# Mutating a nanobody against the chaperone IpgE

The target is the bacterial chaperone protein IpgE, and the binder is a nanobody (VHH). All structures and outcomes here are computed predictions, and no binding has been measured experimentally.

Target sequence: MEDLADVICRALGIPLIDIDDQAIMLDDDVLIYIEKEGDSINLLCPFCALPENINDLIYALSLNYSEKICLATDDEGGNLIARLDLTGINEFEDVYVNTEYYISRVRWLKDEFARRMKGY

Starting design: QLQLVESGGGLVQAGGSLRLSCTASGSDFDGGWFRQGPGKEREFVAYILFRGGSTYYADSVKGRFTISRDNAKNTLYLQMNSLKSEDTAVYYCAASDSDYFGEVVWGKGTRVTVSS

This is the structural model for those sequences.
């Protein structure tokens, strides 16, 4: 089986590189960090400052209930992070579909929380 | 309209050190470095978030490079130690508004050449 990180690069149309603990800048718009640690592979994207409004925090938690993507905070609690666990997904088509899903959802999350944080 | 000014590149012997600087025109930005070596695609080096100070490093530079920030000066620093010939590249600062309203902005790049 190909290295999952290499499959992700092929699915995104970027050069094959060693991407352990790498970041990919898509369209000068989305920074995705690819975290490989042992057998684990995760896509991570900081997309929003951690909301101070409790209703926005509850909203983020509610998305975890219905979404495949985990919304979490980083170690210091400064940012919302979108995380997708790709561990154990070995088929190219499945990696491609999950990676495209992730990118689409991250873009939506950025826009959604930007609207909420701007306050009209 | 975040704007970035990079400095600190140069020629250095293998095993040596350099410090890169990237000064932004505004505050409250996430930022870091990518590099492009001869005949290679641009690759991630290091990144630091404004809120909370979380850092991310490419595996190839972990333990040798340290990213940091001075918020009073709106400046990021990349301390590069134990330099190797494979670190030779143009280093580009990249930054984005930590409130997620804008696109990532790139610096013009600063060249680092590591000679043996």
């Amino acid at each position: 089986m190909e290295d999952l990180a290499d499959v992700i690069c092929r699915a995104l149309g970027i050069p094959l590189i060693d991407i352990d603990d790498q970041a990919i800048m898509l369209d000068d718009d989305v920074l995705i960090y690819i975290e490989k640690e042992g057998d684990s592979i995760n896509l991570l994207c900081p997309f929003c400052a951690l909301p101070e409004n409790i209703n926005d925090l509850i909203y983020a938690l509610s998305l975890n209930y219905s979404e495949k993507i985990c919304l979490a905070t980083d170690d210091e609690g400064g940012n919302l992070i979108a995380r997708l666990d790709l561990t154990g997904i070995n088929e190219f088509e499945d990696v491609y579909v999950n990676t495209e899903y992730y990118i689409s959802r991250v873009r939506w999350l950025k826009d959604e929380f930007a609207r909420r944080m701007k306050g009209y | 309209q975040l704007q970035l000014v990079e400095s600190g590149g140069g020629l250095v012997q293998a095993g040596g050190s350099l410090r890169l600087s990237c000064t932004a025109s505004g505050s409250d930005f996430d930022g870091g470095w990518f590099r492009q070596g001869p005949g290679k695609e641009r690759e991630f080096v290091a990144y630091i978030l404004f809120r909370g100070g979380s850092t991310y490093y490419a595996d190839s530079v972990k333990g040798r490079f340290t990213i940091s920030r001075d918020n009073a000066k709106n400046t990021l620093y990349l301390q590069m130690n134990s330099l190797k010939s494979e670190d030779t590249a143009v280093y580009y600062c990249a930054a984005s508004d930590s409130d997620y309203f804008g696109e990532v902005v790139w610096g013009k790049g600063t060249r680092v050449t590591v000679s043996s």

Numbering is sequential along each chain, with no antibody scheme applied. Target residues are always marked as IpgE's or the target's; all others belong to the nanobody.

The starting design rests Phe34, Val104 and Trp106 on IpgE Met25, while Tyr47, Leu49 and Tyr56 meet IpgE Leu31, Pro46 and Tyr33, respectively. In the third binding loop, Tyr100 lies against IpgE Phe47 and Cys48, and Phe101 reaches the target's helical Ala114 and Lys118. Lys62 forms a salt bridge with IpgE Asp21.

Each mutant is built on and compared with the template, the best design so far.

## 1. L49F and Y100S

Leu49 touches IpgE Pro46, and Tyr100 covers IpgE Phe47 and Cys48. The mutant scores below the template. It cannot be placed reliably on the target, so no contacts explain the result. Crowding at 49 or loss of the ring at 100 could be responsible.

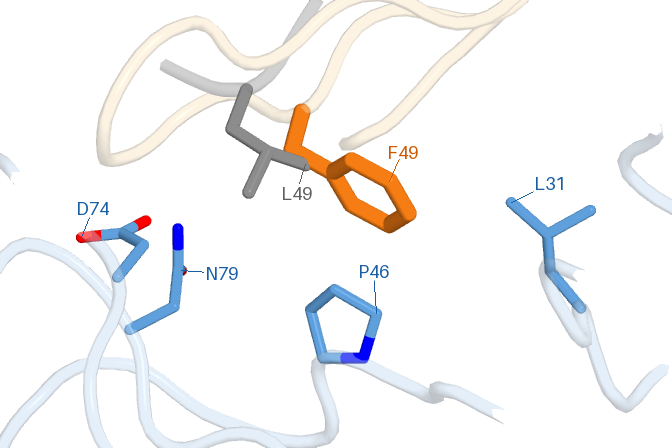
L49F near IpgE Leu31, Pro46, Asp74 and Asn79, with the old side chain gray, the new one orange and target residues blue. These views use one predicted model apiece and draw its polar contacts as dashes; the discussion ignores those that don't recur across predictions.

## 2. D99V

Asp99 only grazes IpgE Ala49. With valine, the design scores far above the template and replaces it. Val99 makes a backbone-to-backbone hydrogen bond with IpgE Ala49, and Phe101 leaves IpgE Lys118 and settles on the target's Pro46, Phe47 and Cys48. Valine probably helps by removing a charge beside a nonpolar patch and favoring an extended backbone.

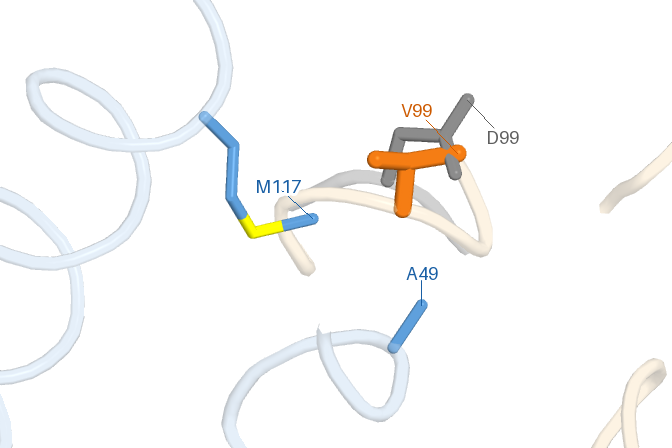
D99V with IpgE Ala49 and Met117.

## 3. R51A and G52Y

Arg51 lies against IpgE Ala49 and Gly78, with a backbone hydrogen bond to IpgE Asn79; Gly52 just brushes IpgE Glu76. This pair scores far below the template, and its binding position is uncertain. Shortening arginine may remove packing, while tyrosine may strain a turn that suits glycine.

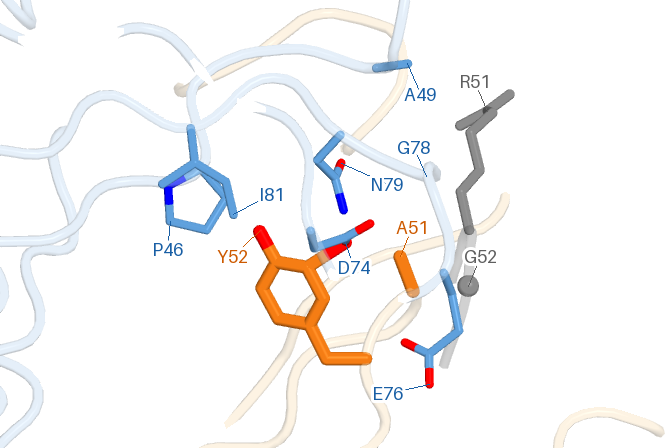
R51A and G52Y near IpgE Ala49, Glu76, Gly78 and Asn79.

## 4. Y47M and R51S

Tyr47 rests on IpgE Leu31, and Arg51 on IpgE Ala49 and Gly78. The mutant scores far below the template. No dependable model of the complex emerges. Serine may be too short to replace arginine, but losing the aromatic ring at 47 could also matter.

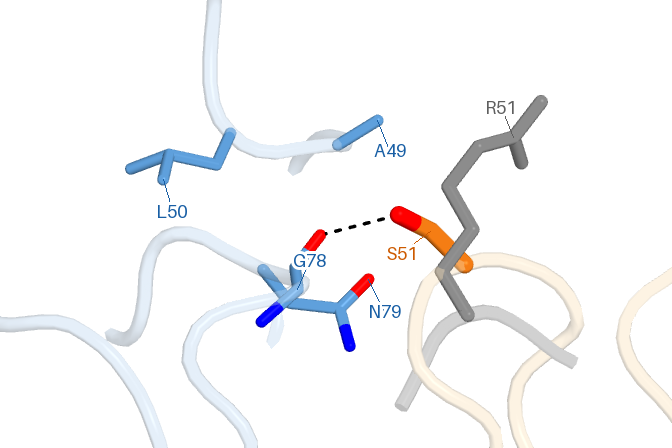
R51S with IpgE Ala49, Leu50, Gly78 and Asn79.

## 5. S54T and G102T

Ser54 hydrogen-bonds to IpgE Asp74, and Gly102 scarcely reaches IpgE Asp28. The mutant scores above the template, and both mutations carry forward. Thr54 keeps the bond, Thr102 grazes IpgE Asp29, and Tyr57 gains a backbone hydrogen bond to IpgE Tyr33. Either branched threonine may steady its loop; their effects are not separated.

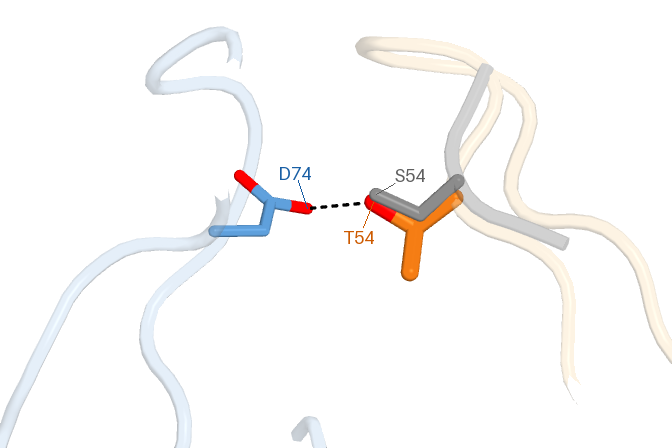
S54T beside IpgE Asp74.

## 6. Y100M

In the current template, Tyr100 leans on IpgE Ala114 and Lys118. The methionine version scores below the template. Met100 keeps IpgE Ala114 but meets the target's Met117 instead of its Lys118. A flexible chain probably covers this helix surface less well than a broad ring.

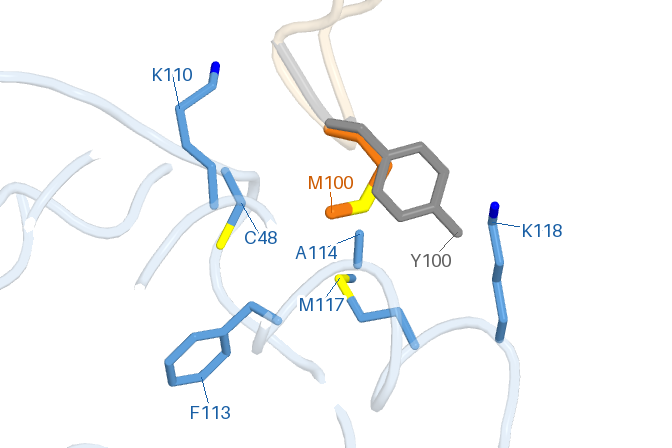
Y100M near IpgE Ala114, Met117 and Lys118.

## 7. Y100R

Arginine now replaces the same tyrosine, which touches IpgE Ala114 and Lys118. This mutant scores far below the template. Arg100 retains only IpgE Ala114. Elsewhere, Tyr57 loses its hydrogen bond and Glu43 comes close to the like-charged IpgE Asp21. A positive charge near the target's Lys118 may be repelled, shifting the whole nanobody.

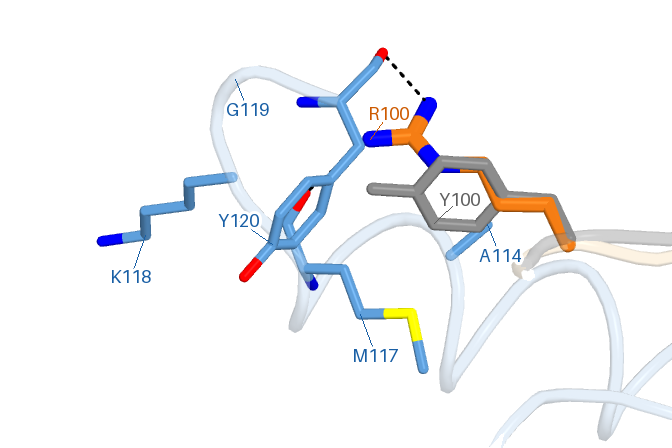
Y100R with IpgE Ala114, Met117, Lys118 and Tyr120.

## 8. R51H and F101I

Arg51 contacts IpgE Ala49 and Gly78. Phe101 covers IpgE Pro46, Phe47 and Cys48, with a backbone hydrogen bond to IpgE Lys110. Together the mutations score far below the template. His51 keeps arginine's contacts, but Ile101 and Tyr56 both lose IpgE Pro46, and backbone bonds at Tyr57 and Asp59 disappear. Poorer filling at 101 or loss of length and charge at 51 may account for it.

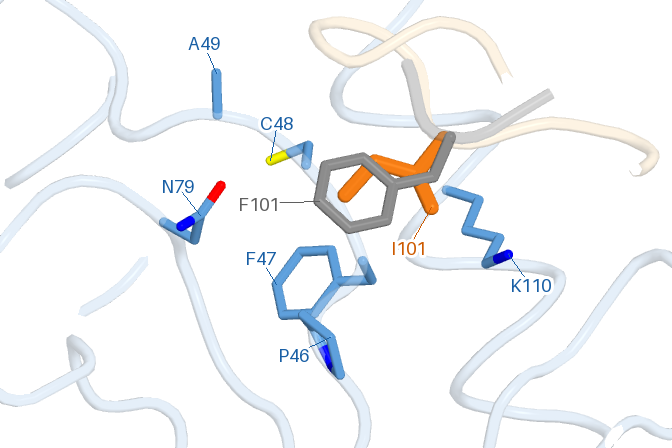
F101I near IpgE Pro46, Phe47, Cys48 and Lys110.

## 9. L49M and E103T

Leu49 sits against IpgE Pro46 and Asn79, while Glu103 touches IpgE Asp28 despite their like charges. The result scores below the template. Met49 keeps only IpgE Pro46, Thr103 hardly reaches IpgE Asp28, and Thr54 and Tyr57 lose their hydrogen bonds. Lost contact seems to outweigh any relief of repulsion.

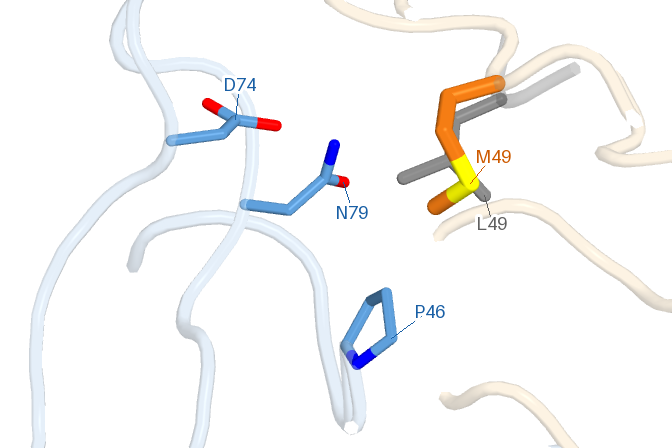
L49M with IpgE Pro46, Asp74 and Asn79.

## 10. R51N and F101R

Arg51 meets IpgE Ala49 and Gly78, and Phe101 spans IpgE Pro46 to Cys48. The mutant scores below the template. Asn51 hydrogen-bonds to the backbone of IpgE Gly78 but gives up IpgE Ala49. Arg101 bonds to IpgE Asn79 and the backbones of IpgE Pro46 and Cys48. These new bonds may not repay the lost packing and the cost of stripping water from polar groups.

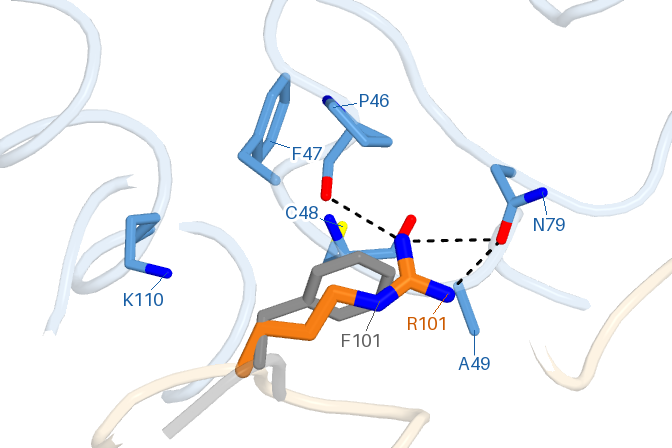
F101R among IpgE Pro46, Phe47, Cys48 and Asn79.

## 11. S96Q and S98A

Ser96 has no consistent contact with the target, and Ser98 only skims IpgE Ala49 and Asn79. Scoring above the template, this mutant becomes the new one. Gln96 hydrogen-bonds to the backbone of IpgE Asp29, Ala98 still skims IpgE Ala49, and Tyr47 gains IpgE Met25. Glutamine's longer reach is a plausible cause, though alanine may contribute.

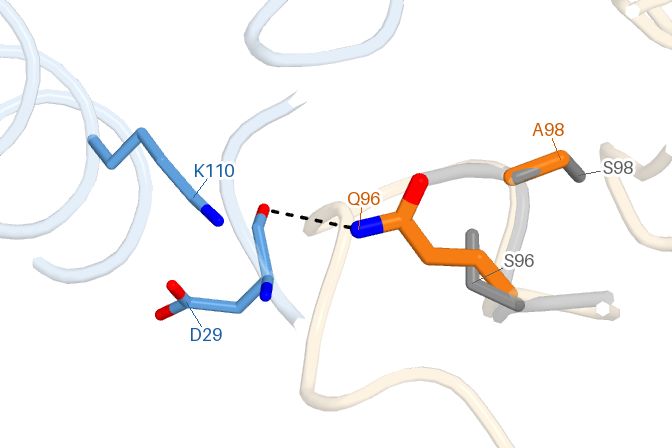
S96Q and S98A with IpgE Asp29 and Lys110.

## 12. R51K

Arg51 lies along IpgE Ala49 and Gly78, its backbone bonded to IpgE Asn79. The lysine mutant scores about level with the template, which keeps arginine. Lys51 makes the same contacts, suggesting that another long, positive side chain can do the job.

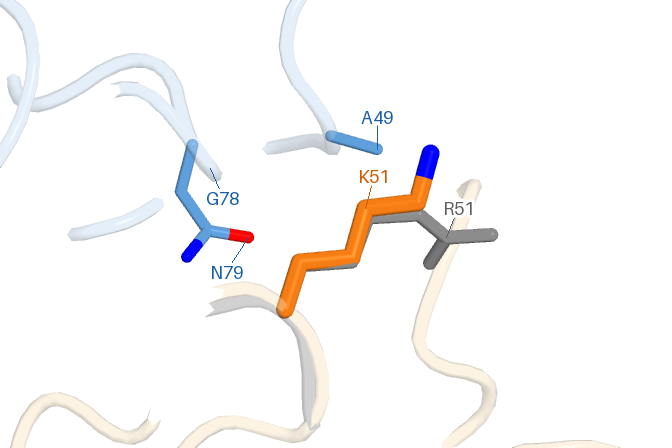
R51K beside IpgE Ala49, Gly78 and Asn79.

## 13. E103R and V104H

Glu103 touches IpgE Asp28; Val104 rests on IpgE Met25 and Asp28 and pairs backbones with the latter. The mutant scores below the template. Arg103 and His104 add hydrogen bonds to the backbones of IpgE Asp27 and Asp28, respectively, but Phe44, Tyr47 and Leu49 each lose some packing. The local gains may come at the expense of the wider fit.

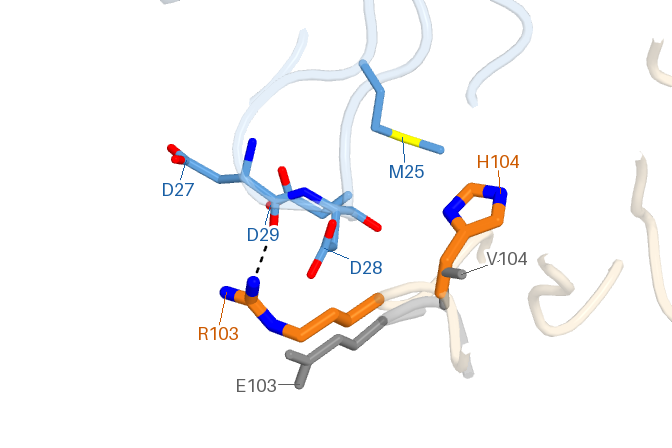
E103R and V104H near IpgE Met25, Asp27, Asp28 and Asp29.

## 14. Y56H and F101Y

Tyr56 contacts IpgE Tyr33 and Pro46, and Phe101 covers IpgE Pro46 to Cys48. This combination scores below the template. Tyr101 keeps its contacts and adds a hydrogen bond to IpgE Asn79 and packing against IpgE Lys110. However, His56 and Leu49 both lose IpgE Pro46. Either the smaller ring at 56 or the added hydroxyl at 101 could disturb this nonpolar cluster.

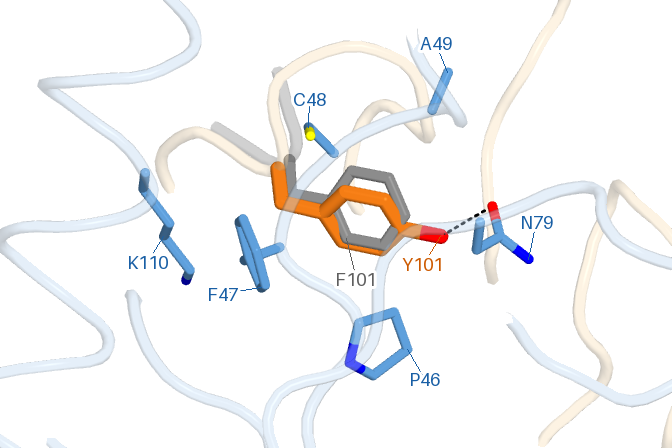
F101Y with IpgE Pro46, Phe47, Cys48, Asn79 and Lys110.

## 15. A98L

Ala98 makes only glancing contact with IpgE Ala49. With leucine there, the design scores far below the template. Its placement is too uncertain to read contacts from, but the position probably lacks room for a large side chain.

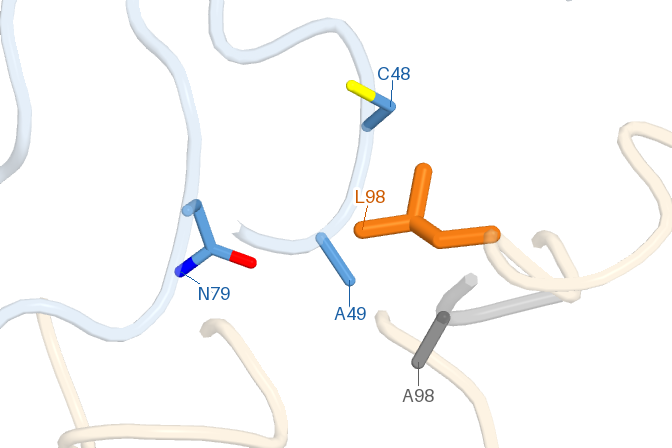
A98L overlaid on the template's pose, near IpgE Cys48, Ala49 and Asn79.

## 16. V99D and E103L

Val99 pairs backbones with IpgE Ala49, and Glu103 sits against IpgE Asp28. The mutant scores far below the template. Asp99 keeps the backbone bond and Leu103 touches IpgE Asp28 and Asp29, but Phe44, Tyr47 and Leu49 lose some packing. Read with mutant 2, this suggests that valine offers more than that bond, although E103L may share the cost.

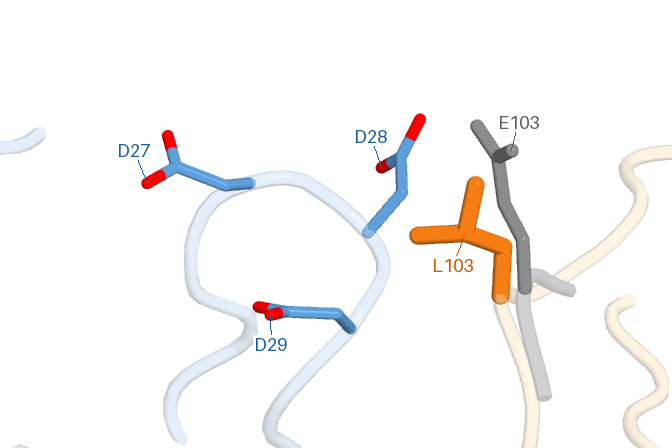
E103L beside IpgE Asp27, Asp28 and Asp29.

## 17. L49K and R51K

Leu49 touches IpgE Pro46 and Asn79, and Arg51 touches IpgE Ala49 and Gly78. The double lysine mutant scores far below the template and finds no reliable position on the target. Since R51K alone makes little difference, L49K is the likely cause, perhaps by burying a charge in a nonpolar site.

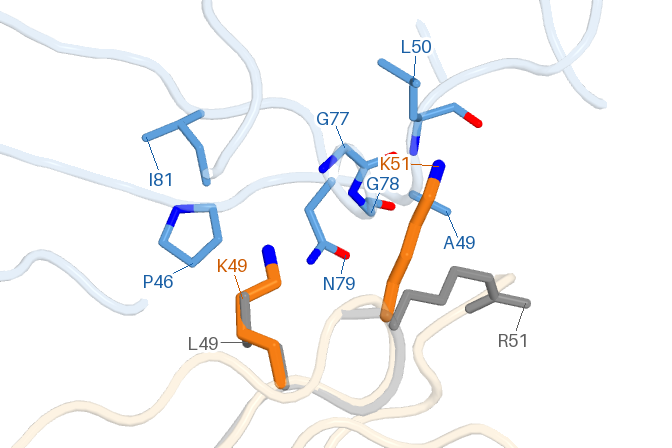
L49K and R51K overlaid on the template's pose, near IpgE Pro46, Ala49, Gly78 and Asn79.

## 18. R51G

Glycine removes the Arg51 side chain that lies on IpgE Ala49 and Gly78. The mutant scores far below the template. The backbone bond to IpgE Asn79 survives, but the packing goes, Val99 loses its bond to IpgE Ala49, and Tyr100 leaves IpgE Ala114. The long side chain appears to help hold the third binding loop in place as well.

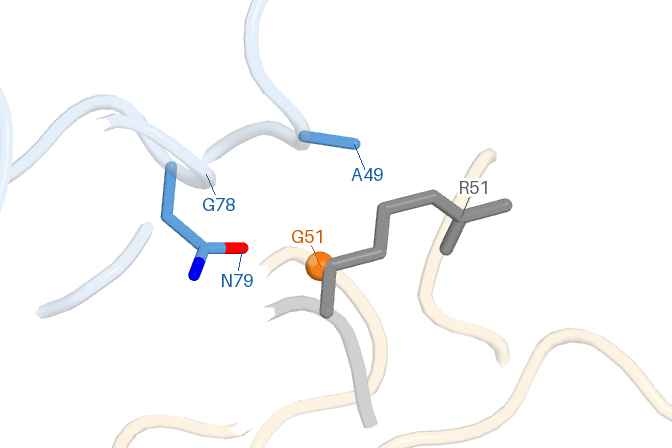
R51G with IpgE Ala49, Gly78 and Asn79.

## The final design

The best design is mutant 11, carrying S54T, S96Q, S98A, D99V and G102T. It scores far above the starting design, and its interface is predicted with confidence.

Final sequence: QLQLVESGGGLVQAGGSLRLSCTASGSDFDGGWFRQGPGKEREFVAYILFRGGTTYYADSVKGRFTISRDNAKNTLYLQMNSLKSEDTAVYYCAAQDAVYFTEVVWGKGTRVTVSS

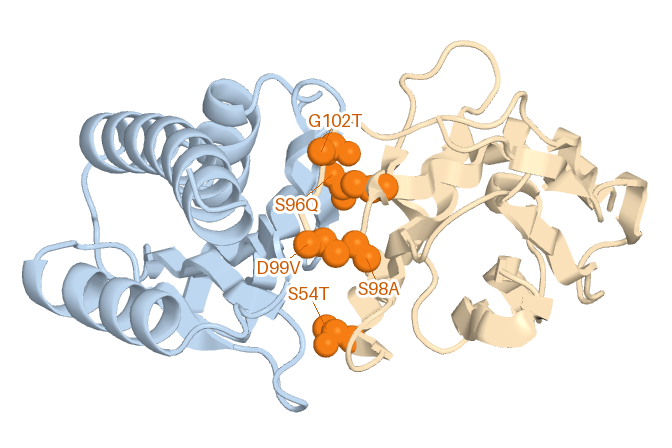
The final complex, with IpgE pale blue, the nanobody pale orange and the side chains that differ from the start as orange spheres.

## What IpgE wants from a binder

The predictions favor nonpolar cover for the target's loop from Pro46 to Ala49, supplied by Leu49, Tyr56 and Phe101, with Val99 paired to its backbone. Single mutations give the clearest guidance: valine over aspartate at 99, tyrosine over methionine or arginine at 100, a small residue at 98, and a long arginine or lysine at 51. Support for Leu49, Tyr56 and Phe101 comes from paired mutations, as does that for Thr54, Gln96 and Thr102.

Around this core, Phe34, Phe44, Tyr47 and Val104 cover the target's Met25 and Leu31 patch, and Lys62 pairs with IpgE Asp21, though none is tested alone.

For predicted binding, avoid lysine at 49, aspartate at 99, arginine at 100, bulk at 98 and a shortened side chain at 51. Mutants that add hydrogen bonds or remove the like-charge contact at 103 still score below the template when they give up existing packing.